# Editing an antibody Fv against a Roseospira CdiI domain

Target, a CdiI immunity protein domain-containing protein from Roseospira: MAAFPHLDQLFGGYLHQDFDAVHGSFEEAVADFARTDPSRVEPLRQEMTRFLAHYGADADAEYTRRYGGDIALAAPDETAAALFGEIDALLVAAR

Starting Fv: VH: QVQLQQSGAELVRPGTSVKISCKASGYTFTSYFIGWVKQRPGHGLEWIGDIVPSSGNTNYNEKFKGKATLTADTSSSTAYMQLSSLTSEDSAVYFCATEDTTMDYWGQGTTLTVSS VL: DIQMTQSSSSFSVSLGDRTTITCKASEDIFSLVAWFQQKPGNAPRLLISGATFLQTGVPSRFSGSGSGKDYTLSITSLQTEDVATYYCQQYLTLTLTFGGGTKLEIK

The site comprises the target's N-terminus and neighbouring helices. Initially, the light chain packs against target P5, H6, Q9, E42, P43 and Q46, both chains meet R50 and H54, and heavy D100 forms a salt bridge with R66.

All structures and outcomes here are model predictions, not experimental results. Numbering is sequential along each chain. Binder residues are marked heavy or light, and unmarked residues belong to the target. The parent is the best design so far.

## 1. Heavy T101K, light L92F

In the heavy T101K, light L92F variant, the predicted interaction is greatly weakened. No reliable pose emerges. In the parent, heavy T101 packs against F4, R50 and H54, and light L92 against Q46. Lysine may be repelled by R50, and phenylalanine may crowd Q46.

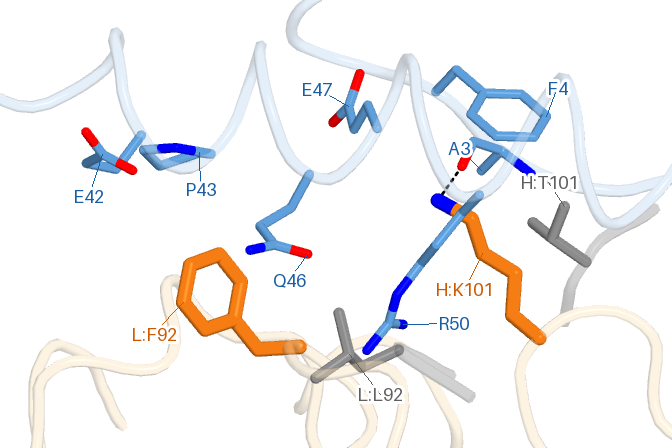
Heavy T101K and light L92F near F4, Q46 and R50, with old side chains gray, new ones orange and target residues blue. These views use one predicted model apiece and draw its polar contacts as dashes; the discussion ignores those that don't recur across predictions.

## 2. Light F30Q, light G50S

With light F30Q and G50S, the Fv is predicted to bind far more weakly than the parent. Its placement becomes uncertain. Glutamine removes the ring lying against E42 and Q46, while serine adds a side chain where glycine only grazes P5 and H6. Either could disturb the fit.

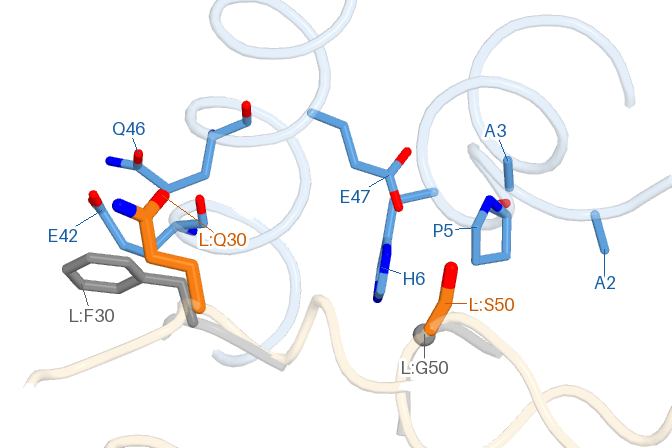
Light F30Q and G50S, overlaid on the parent's pose, near P5, H6, E42 and Q46.

## 3. Light F30P, light Y91E

Predicted affinity after light F30P and Y91E stands above the parent's. Both edits carry forward. Light P30 keeps the contact with E42 and trades Q46 for P43. Light E91 retains the backbone hydrogen bond to R50, and its charge may suit that arginine.

The pose also shifts. Heavy Y32 moves from M1 to R65, the heavy S31 backbone hydrogen-bonds to R65, and heavy D50 bonds to H54. Heavy D100 loses a hydrogen bond to Y55 but escapes the like charge of E62. The gain may reflect this broader rearrangement.

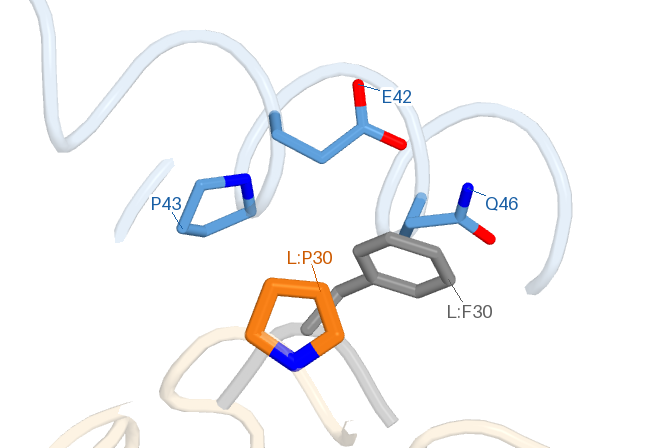
Light F30P beside E42, P43 and Q46.

## 4. Heavy Y32H, heavy D50S

Heavy Y32H with D50S sharply weakens the modelled interaction. The complex no longer settles into a dependable pose. Histidine offers R65 a smaller ring than tyrosine does, and serine may be too short to keep the aspartate's hydrogen bond to H54.

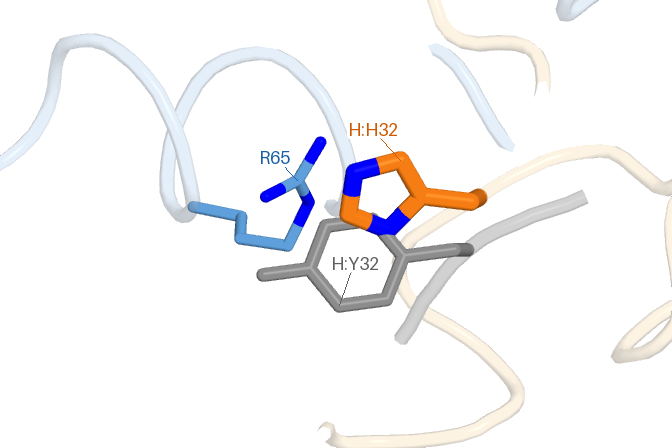
Heavy Y32H near R65, overlaid on the parent's pose.

## 5. Light P30N, light L92P

The variant with light P30N and L92P is expected to bind much more weakly than the parent. Its binding mode is unresolved. Asparagine puts a polar group where proline packs on E42 and P43. The new proline removes leucine's reach toward Q46 and may distort CDR-L3.

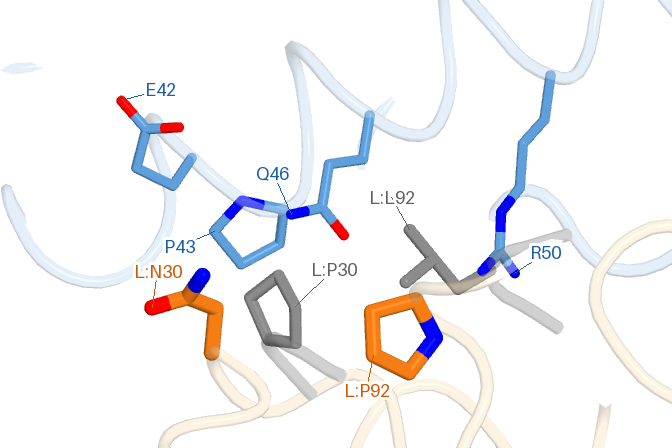
Light P30N and L92P near E42, P43, Q46 and R50.

## 6. Light P30G, light L92I

Computed affinity after light P30G and L92I falls far below the parent's. No trustworthy pose is found. Glycine leaves no side chain for E42 and P43 and may loosen CDR-L1. Isoleucine stays hydrophobic but branches nearer the backbone, possibly fitting Q46 less well.

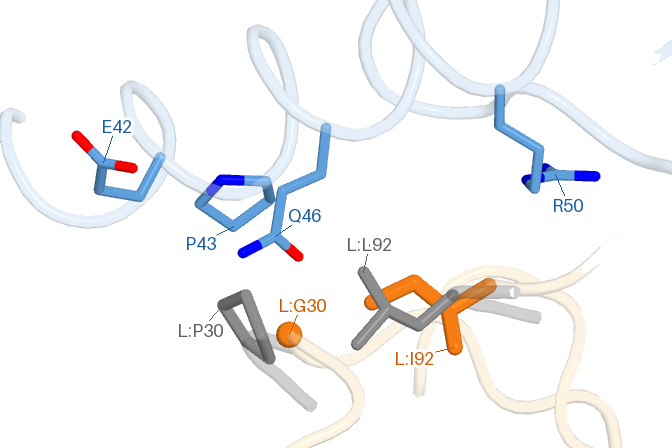
Light P30G and L92I near E42, P43, Q46 and R50.

## 7. Heavy V52I, light G50N, light L94K

Combining heavy V52I with light G50N and L94K greatly weakens the predicted interaction. The model cannot place this Fv reliably. Isoleucine adds nonpolar bulk beside D58, and asparagine may crowd P5 and H6. Lysine replaces the leucine covering A53 and H54, bringing positive charge near R50. Their separate effects are unknown.

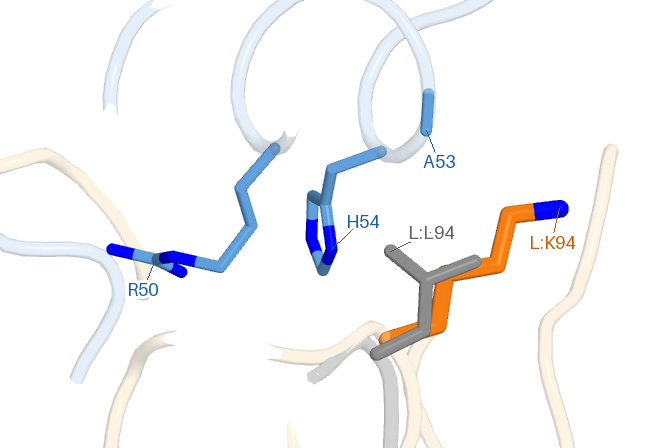
Light L94K, overlaid on the parent's pose, near R50, A53 and H54.

## 8. Heavy Y32G, heavy S55H, light L92P

With heavy Y32G, heavy S55H and light L92P, modelled binding is far weaker than the parent's. The pose is again uncertain. Glycine removes the ring against R65, a bulkier histidine replaces the serine hydrogen-bonded to D58, and proline displaces the leucine on Q46. The losses may be cumulative.

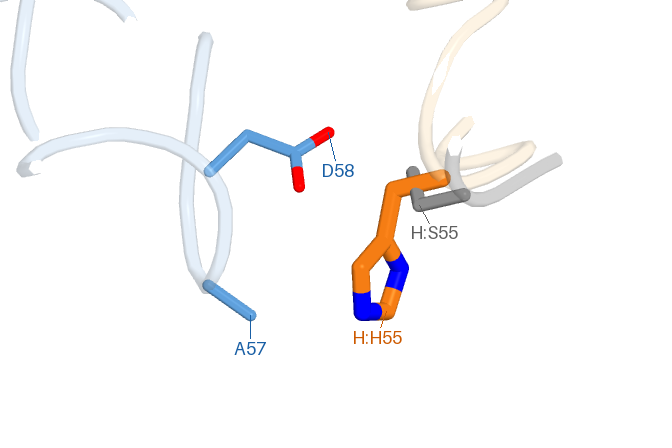
Heavy S55H beside A57 and D58.

## 9. Heavy V52N, light S49T

Expected affinity after heavy V52N and light S49T exceeds the parent's. Both edits are retained. Valine only packs against D58, whereas asparagine hydrogen-bonds to it, a plausibly better match for a carboxylate. Threonine, with its extra methyl, packs on A3 as well as P5. Elsewhere, heavy E99 reaches M1, and heavy D100 forms salt bridges with R65 and R66.

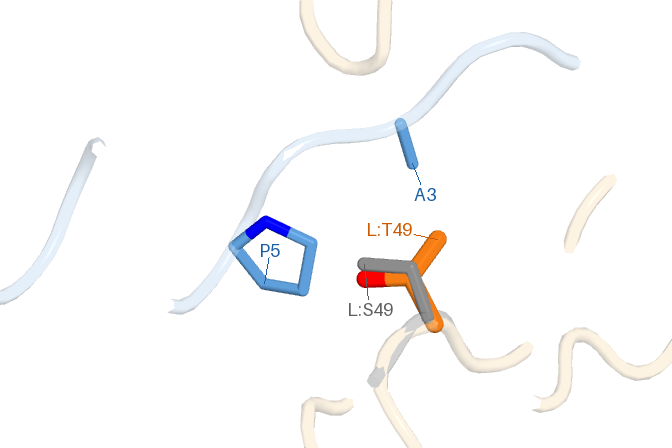
Light S49T beside A3 and P5.

## 10. Heavy F33L, light P30Y, light T52I

In the variant with heavy F33L, light P30Y and light T52I, the predicted interaction is strengthened. It becomes the parent. Heavy L33 preserves packing on H54 and Y55, so this contact does not require a ring. Light Y30 lies against E42 and Q46, as the original phenylalanine did. Light 52 has no persistent contact before or after.

New hydrogen bonds link heavy E99 to H54, heavy T101 to the F4 backbone, and the heavy D100 backbone to that of M1, while light L94 leaves A53. A better-anchored CDR-H3 may contribute, but no edit is isolated.

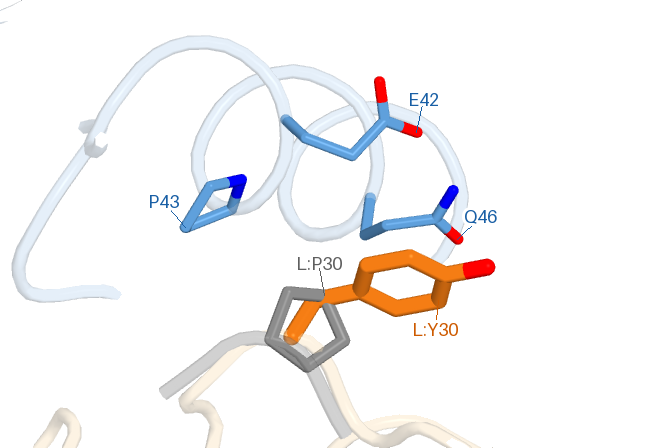
Light P30Y beside E42, P43 and Q46.

## 11. Heavy E99P, light Y30M, light E91S

The Fv with heavy E99P, light Y30M and light E91S is predicted to bind far more weakly than the parent. It has no well-defined pose. Proline removes the glutamate that packs on M1 and A2 and hydrogen-bonds to H54. Serine shortens the side chain that bonds to the A2 and A3 backbone, and methionine replaces the ring on E42 and Q46. Losing both acids plausibly releases the target's N-terminus.

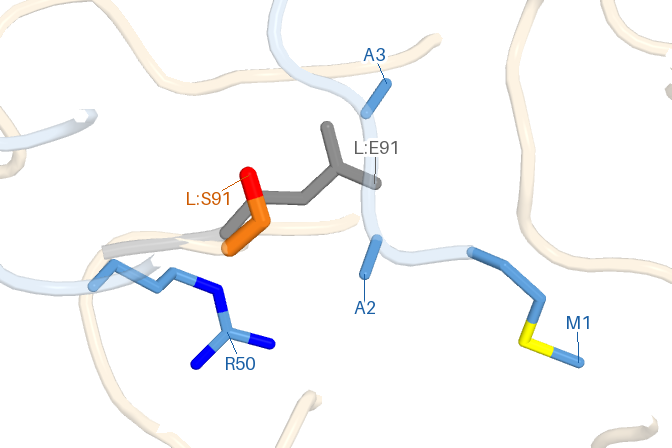
Light E91S near M1, A2, A3 and R50.

## 12. Heavy F29L, light T95S

Computed affinity after heavy F29L and light T95S is about level with the parent's. The parent is kept. Neither position touches the target consistently, before or after. Heavy L33 and E99 lose their contacts with H54, and heavy D100 its backbone bond to M1, suggesting that these are individually dispensable.

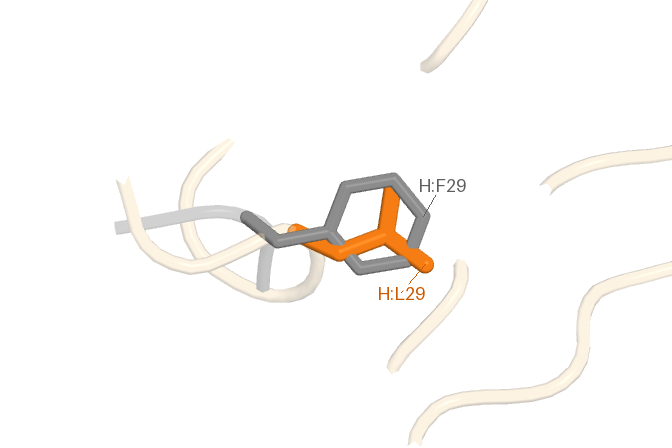
Heavy F29L, with no target residue close enough to draw.

## 13. Heavy T98E, heavy T102D

Heavy T98E with T102D weakens the modelled interaction. Heavy T98 only brushes M1, heavy T102 has no lasting contact, and neither new acid finds a target partner. Heavy E99 loses A2 and H54, and heavy D100 loses its backbone bond to M1. Similar losses cost little in trial 12, so unpaired charge in an already acidic loop may be the better explanation.

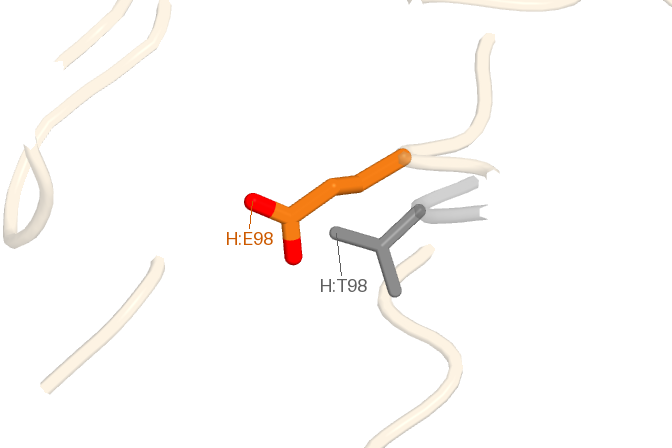
Heavy T98E, with no target residue close enough to draw.

## 14. Heavy D50N, light L92F

With heavy D50N and light L92F, expected binding is much weaker than the parent's. No credible pose remains. Asparagine keeps the size of the H54 partner but removes its charge, and phenylalanine again enlarges the side chain on Q46. Both positions have changed only in heavily penalized variants, though never alone.

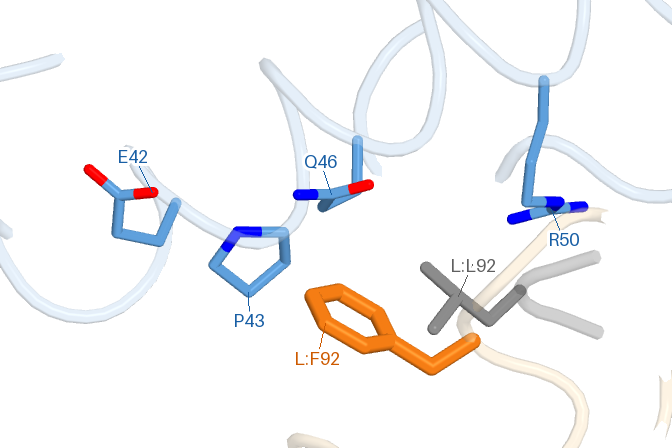
Light L92F near E42, P43, Q46 and R50.

## 15. Heavy D100E, light Y30I

Predicted affinity after heavy D100E and light Y30I lies far below the parent's. The docking geometry is uncertain. Glutamate keeps the charge that pairs with R65 and R66, but its extra length may misalign those salt bridges. Isoleucine lacks the flat face that tyrosine presents to E42 and Q46.

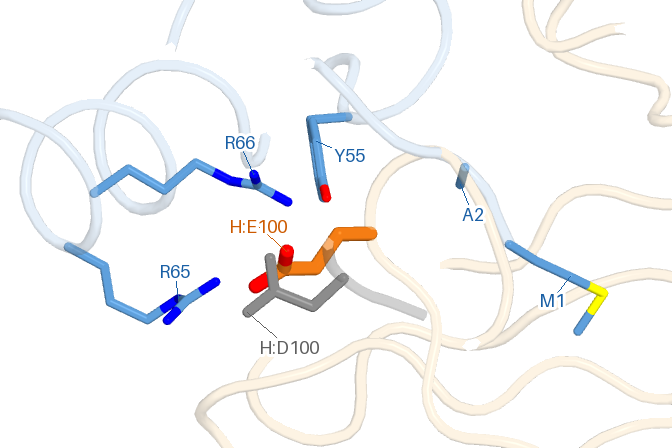
Heavy D100E, overlaid on the parent's pose, near M1, R65 and R66.

## 16. Heavy N59L, light T95S, light L96F

In the variant with heavy N59L, light T95S and light L96F, the computed interaction is strengthened. All three edits are kept. Heavy 59 exchanges a hydrogen bond to the H54 backbone for packing on that residue. Light L96 only skims M1, A2 and R50, whereas phenylalanine packs against M1, R50 and H54, apparently filling spare room. Light S95 remains out of steady contact.

Light Q89 gains M1, and light L94 gains R50 and A53. Heavy V37 loses M1, and heavy E99 loses A2 and H54. Added nonpolar packing plausibly outweighs these losses.

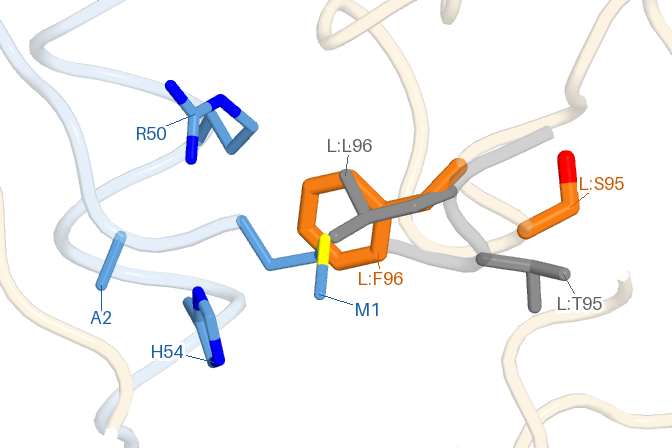
Light L96F and T95S, shown with M1, A2, R50 and H54.

## Final design and target preferences

The trial 16 variant is the best overall, with a confidently modelled interface and far stronger predicted binding than the start.

Final Fv: VH: QVQLQQSGAELVRPGTSVKISCKASGYTFTSYLIGWVKQRPGHGLEWIGDINPSSGNTLYNEKFKGKATLTADTSSSTAYMQLSSLTSEDSAVYFCATEDTTMDYWGQGTTLTVSS VL: DIQMTQSSSSFSVSLGDRTTITCKASEDIYSLVAWFQQKPGNAPRLLITGAIFLQTGVPSRFSGSGSGKDYTLSITSLQTEDVATYYCQQELTLSFTFGGGTKLEIK

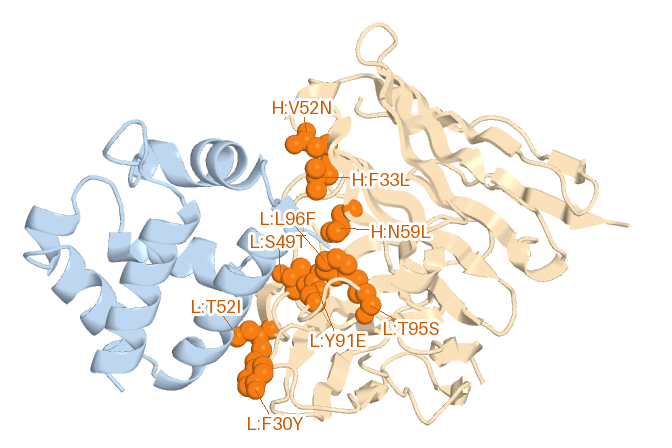
The final complex, with the target pale blue, the binder pale orange and side chains that differ from the start as orange spheres.

Because edits always came in groups, preferences at single positions are inferences. The predictions favor nonpolar packing around H54 from heavy L33, heavy L59, light L94 and light F96, with heavy D50 as its hydrogen-bond partner. The two light residues also cover R50. M1 is held by heavy W47 and E99 and light Q89, E91 and F96, while light T49 and F53 cover A3, P5 and Q9.

For the target's charged patches, the predictions favor small polar side chains facing D58 (heavy N52, S55 and N57), aspartate at heavy 100 for R65 and R66, and tyrosine at heavy 32 against R65. The E42 to Q46 stretch suits leucine at light 92 and a ring at light 30, whether tyrosine, phenylalanine or proline.

The changes to avoid, on these predictions, are lysine near R50, unpaired acids in CDR-H3, added bulk at light 50, and replacement of light L92 or the acids at heavy 50, 99 and 100 and light 91.